# Nanobody variants against a four helix bundle protein

The target was the four helix bundle protein from the FCB group.

Target sequence: MNKSDFIEVLKQRTKQLAIDVIHMYDKIQKTDATRIIGRQLIRSVTSTAANYRATCIARSQKEFFSKISIVVEEADETLFWLEILKEANFASSETIDPLINETLEILKIMSKARKNAGNN

Starting nanobody, numbered sequentially: QLQLVESGGGLVQPGGSLRLSCEASGFTNGDYSVYWYRQAPGKQRELVAFISSTISTLYADSVKGRFTISRDNAKNTVYLQMNSLRPEDTAIYYCVTHDLDSDDAPEYWGKGTPVTVSS

Nothing was assayed, and all structures and effects on binding were computed predictions.

## Step 1: H98W

The binder's H98, in CDR3, lay against target M1. I'd call H98W neutral for predicted binding, and the starting design remained the baseline. Tryptophan also reached target F6, but the pose shifted and hydrogen bonds to target E102 and K112 were lost, perhaps cancelling the gain.

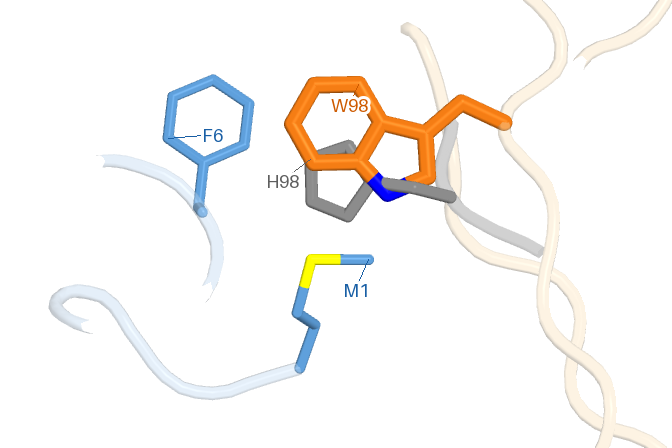
H98W beside target M1 and F6, with the old side chain gray, the new one orange and target residues blue. The close-ups each come from a single predicted structure, whose polar contacts are dashed; only those that persist from model to model count as bonds in the text.

## Step 2: S52E+E107T

S52 in CDR2 grazed target R13 and E102, while E107 in CDR3 touched target M1 and hydrogen-bonded to its backbone. The pair tended to worsen modelled binding and was dropped. No reliable pose emerged, and neither mutation could be singled out.

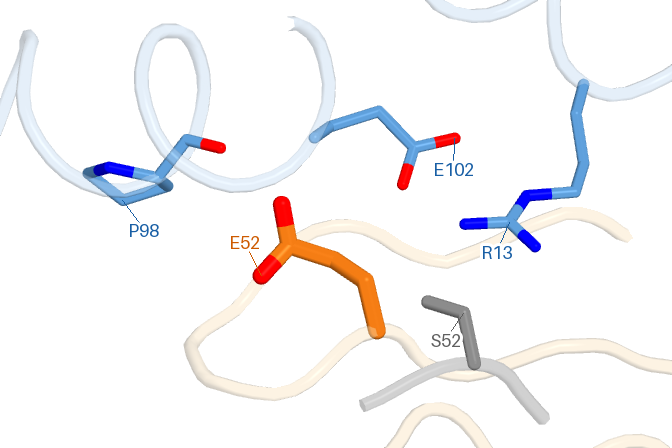
S52E with target R13, P98 and E102.

## Step 3: S33M

S33 in CDR1 scarcely reached target R13 and E105. With S33M, the binder was predicted to bind far more avidly, and this became the baseline. Methionine rested against target E105 and I109, probably covering nonpolar surface beyond serine's reach. Binder S52 also gained a hydrogen bond to target E102.

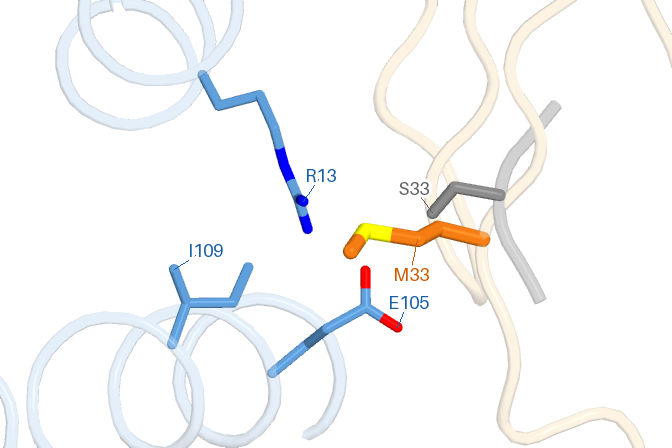
S33M with target R13, E105 and I109.

## Step 4: M33K+S102Y

M33 contacted target E105 and I109, and S102 in CDR3 made a backbone hydrogen bond to target K112. I'd call M33K+S102Y a heavy loser for predicted binding. The complex could not be placed with confidence, leaving both the new charge and the added bulk as possible causes.

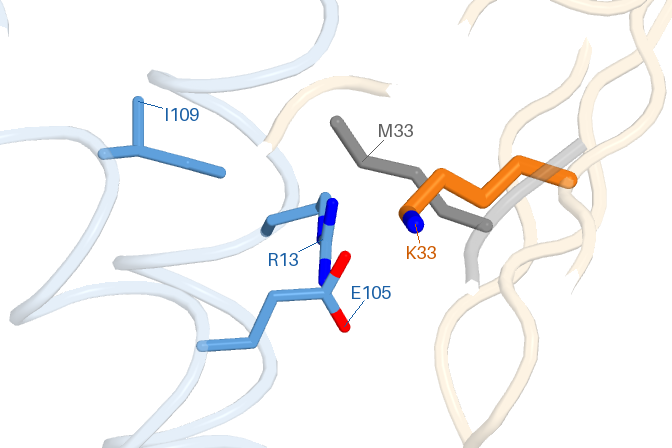
M33K with target R13, E105 and I109.

## Step 5: M33D

Aspartate replaced the same methionine, which lay across target E105 and I109. This mutation worsened computed binding greatly. D33 formed a salt bridge with target R13 but sat near the like charge of E105 and no longer met I109. Repulsion and lost packing probably outweighed the bridge.

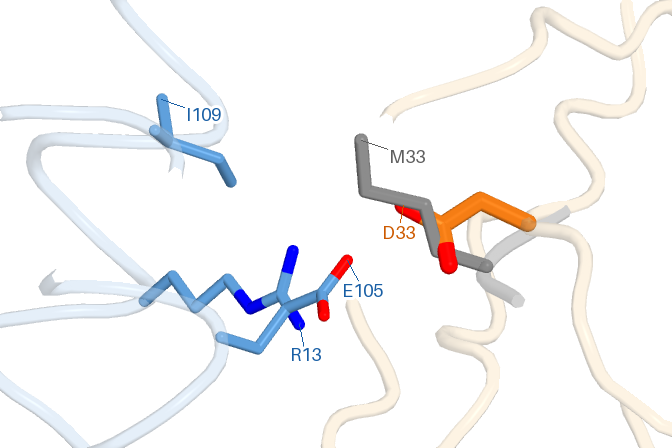
M33D among target R13, E105 and I109.

## Step 6: H98I

In the current baseline, H98 touched both M1 and F6 of the target. With H98I, the binder was expected to bind more avidly, and the mutation was carried forward. Isoleucine kept both partners. A compact nonpolar side chain may have suited them better than polar histidine or bulky tryptophan.

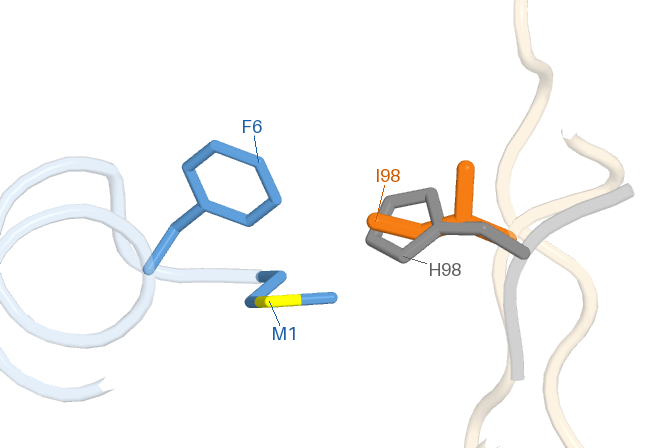
H98I beside target M1 and F6.

## Step 7: D103S

D103 in CDR3 formed a salt bridge with target K115. I'd call D103S neutral for modelled binding, and it was not kept. Serine gave up the bridge and only brushed target K112, suggesting that the ion pair contributed little.

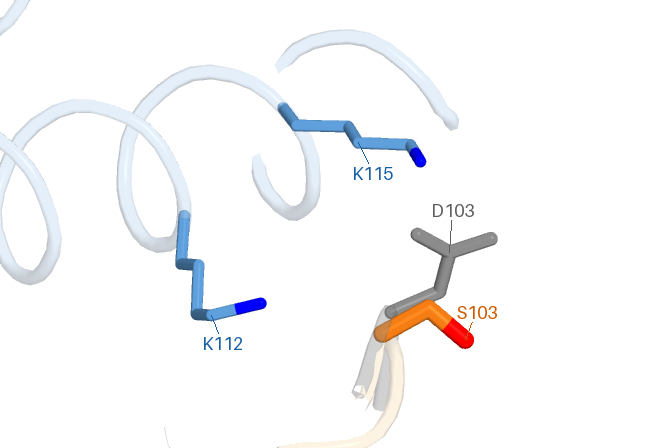
D103S with target K112 and K115.

## Step 8: I55W

I55 in CDR2 sat against target P98 and E102. I55W tended to weaken predicted binding, so isoleucine stayed. Tryptophan found no lasting contact, and binder S53 lost its backbone hydrogen bond to target E105. The large ring probably fitted poorly and disturbed the loop.

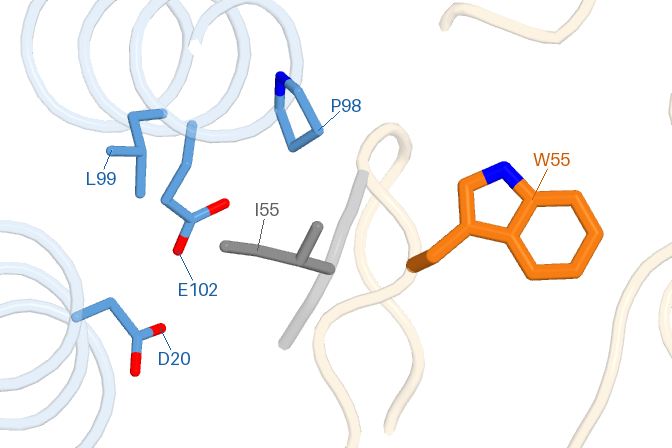
I55W with target D20, P98, L99 and E102.

## Step 9: T54G+L58I

Within CDR2, T54 touched target N101 and hydrogen-bonded to E102, while L58 met target V9 and Q12. With T54G+L58I, the binder was predicted to hold the target more avidly, and both entered the baseline. G54 made little contact and I58 kept leucine's partners, but binder I55 now also reached target L17, D20 and L99. Glycine may have let the loop settle, or isoleucine may have fitted better; the effects were not separated.

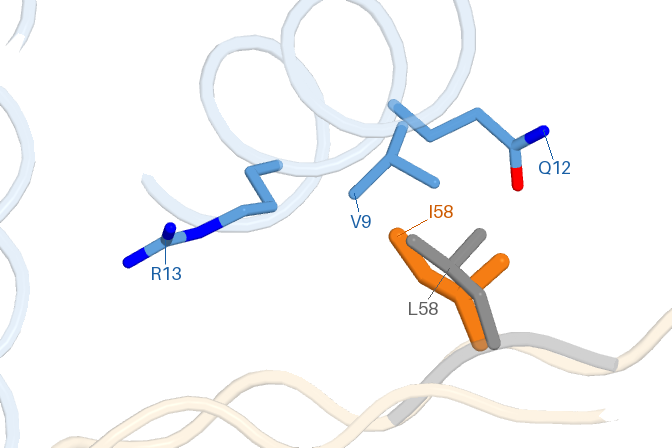
L58I with target V9, Q12 and R13.

## Step 10: Y35R+G54M

Y35 in CDR1 covered target M1 and V9, and G54 skirted target P98, N101 and E102. I'd call Y35R+G54M a severe loss for predicted binding. No dependable pose was found. Charge against a nonpolar patch, crowding in CDR2, or both might have been responsible.

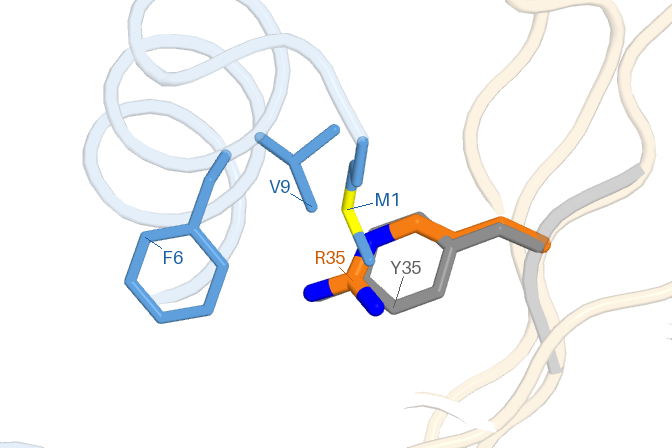
Y35R laid onto the earlier design's pose, with target M1, F6 and V9.

## Step 11: V96L

V96 in CDR3 only just reached target M1. V96L tended to leave computed binding alone and was not retained. Leucine packed against M1 and binder L100 met target K108, while I55 lost target L17. These small changes may have balanced out.

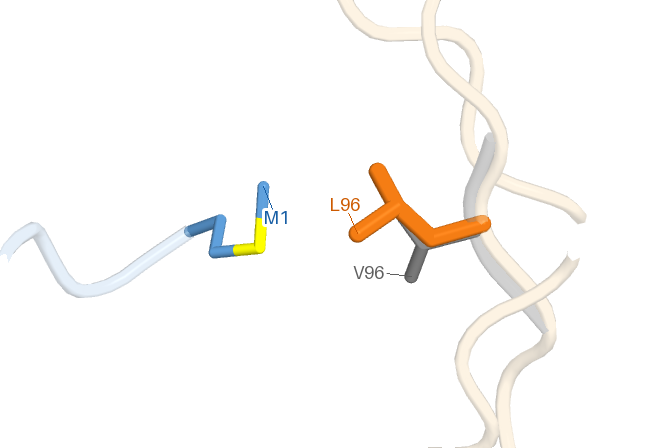
V96L beside target M1.

## Step 12: S52Y

The binder's S52 hydrogen-bonded to target E102. With S52Y, the binder was expected to bind far less avidly. There was no trustworthy pose to inspect, but an aromatic ring plausibly needed more room than this site offered.

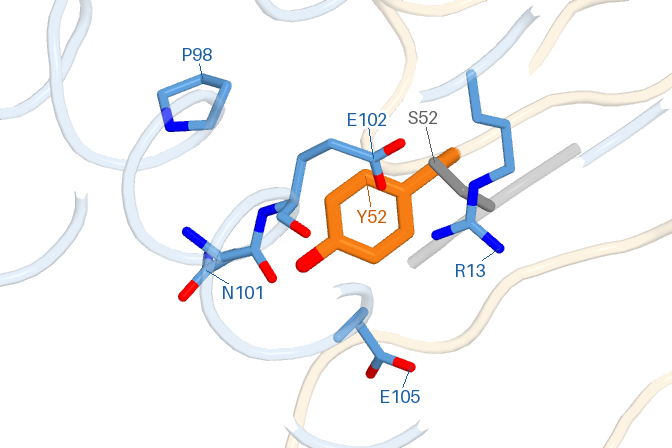
S52Y with target R13, P98, N101, E102 and E105.

## Step 13: M33K

M33, still against target E105 and I109, was changed to lysine, this time alone. I'd call M33K a loser for predicted binding by a wide margin. Lysine formed a salt bridge with E105 but lost I109, and binder I55 gave up some contacts. As with aspartate, an ion pair apparently could not replace nonpolar packing.

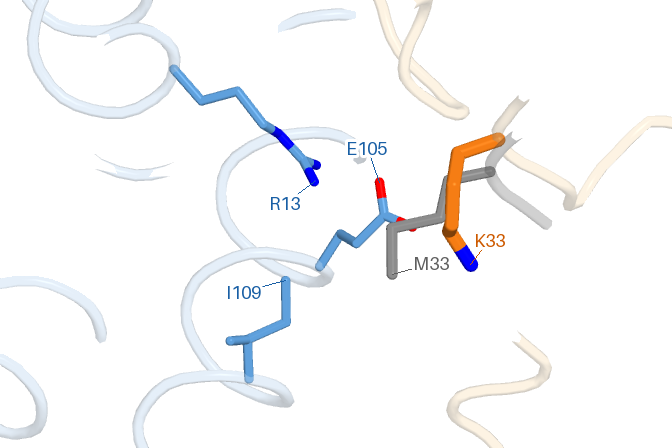
M33K among target R13, E105 and I109.

## Step 14: G54S

G54 made only glancing contact with target P98, N101 and E102. G54S tended to leave modelled binding unchanged, so glycine stayed. Serine hydrogen-bonded to the P98 backbone and rested on N101 and E102, while binder I55 lost target L17, D20 and L99. The loop seemed to trade one set of contacts for another of similar worth.

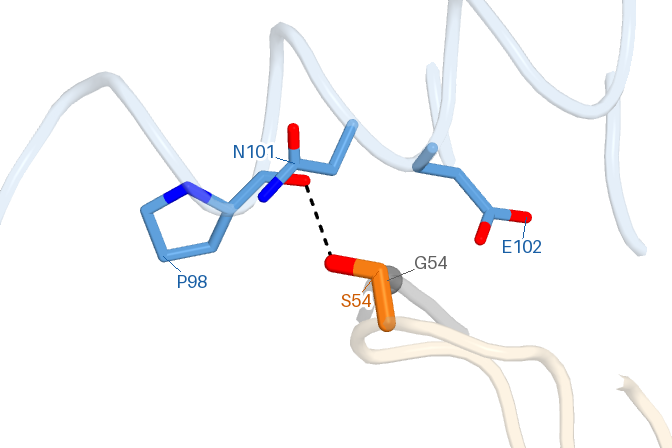
G54S with target P98, N101 and E102.

## Step 15: I55Y+L100W

I55 contacted target L17, D20, P98, L99 and E102. L100 in CDR3 lay on target E105 and I109, with a backbone hydrogen bond to K112. With I55Y+L100W, the binder was predicted to bind less avidly. Y55 kept only P98, while W100 spread over target F6, K108, I109 and K112, and binder M33 lost I109. Either ring may have displaced better packing.

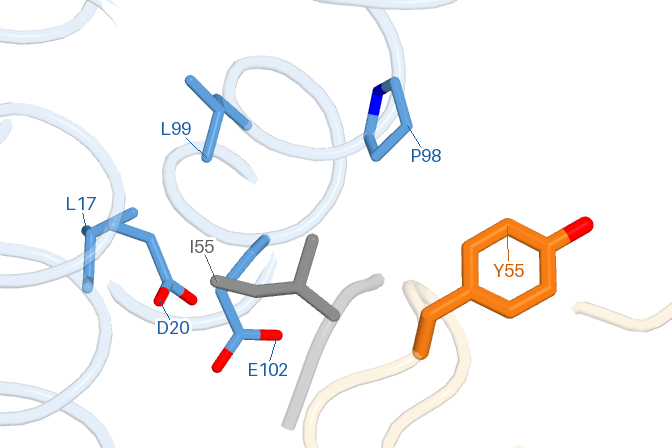
I55Y with target L17, D20, P98, L99 and E102.

## Step 16: S52G+I55L

S52 and the I55 backbone both hydrogen-bonded to target E102, and I55 occupied the patch around target L17 and L99. I'd call S52G+I55L a loser for predicted binding, and the baseline stood. Glycine merely grazed target R13 and E105, and leucine held no stable contact. The missing hydroxyl or the altered branching could each have mattered.

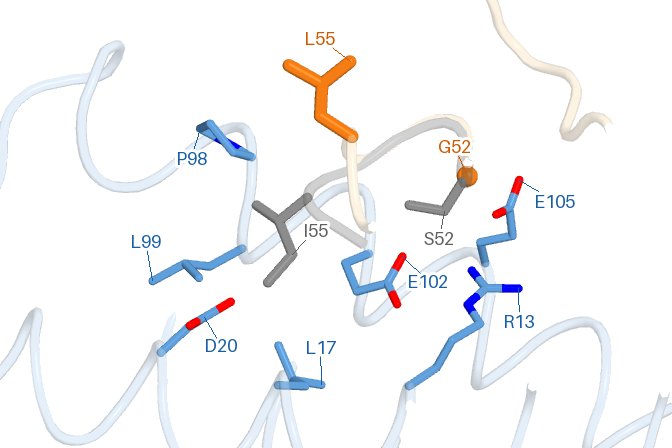
S52G and I55L with target R13, L17, D20, P98, L99, E102 and E105.

## S33M+T54G+L58I+H98I and the target's preferences

The best design carried S33M+T54G+L58I+H98I. It ranked far above the start in predicted binding, and its interface was modelled with confidence.

Final sequence: QLQLVESGGGLVQPGGSLRLSCEASGFTNGDYMVYWYRQAPGKQRELVAFISSGISTIYADSVKGRFTISRDNAKNTVYLQMNSLRPEDTAIYYCVTIDLDSDDAPEYWGKGTPVTVSS

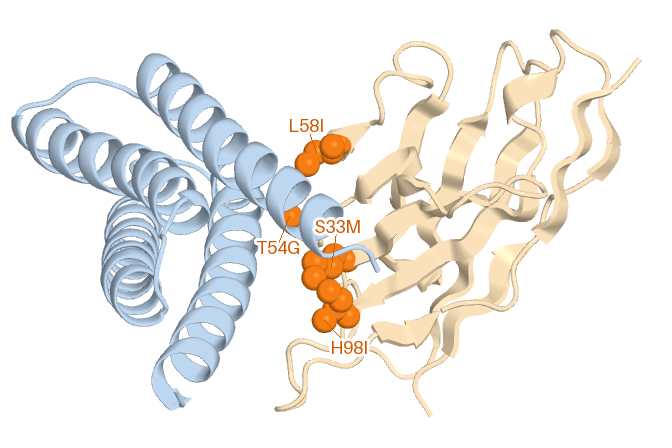
The final complex, with the target pale blue, the binder pale orange and side chains that differ from the start as orange spheres.

The predictions favored medium-sized nonpolar side chains on the binder. The clearest cases were methionine at 33, against target E105 and I109, and isoleucine at 98, against target M1 and F6. Isoleucine also did best at 55, beside target P98 and L99. G54 and I58 were favored as a pair, with serine tolerated at 54.

Around these, the preferred design kept Y35, Y37 and F50 along the target's N-terminal stretch and L100 on target I109. Small serines at 52, 53 and 56 supplied hydrogen bonds to target E102 and E105.

The predictions disfavored either charge at 33 and large rings at 52 or 55. An added contact or salt bridge was not enough by itself to improve predicted binding, especially when existing packing was lost in exchange.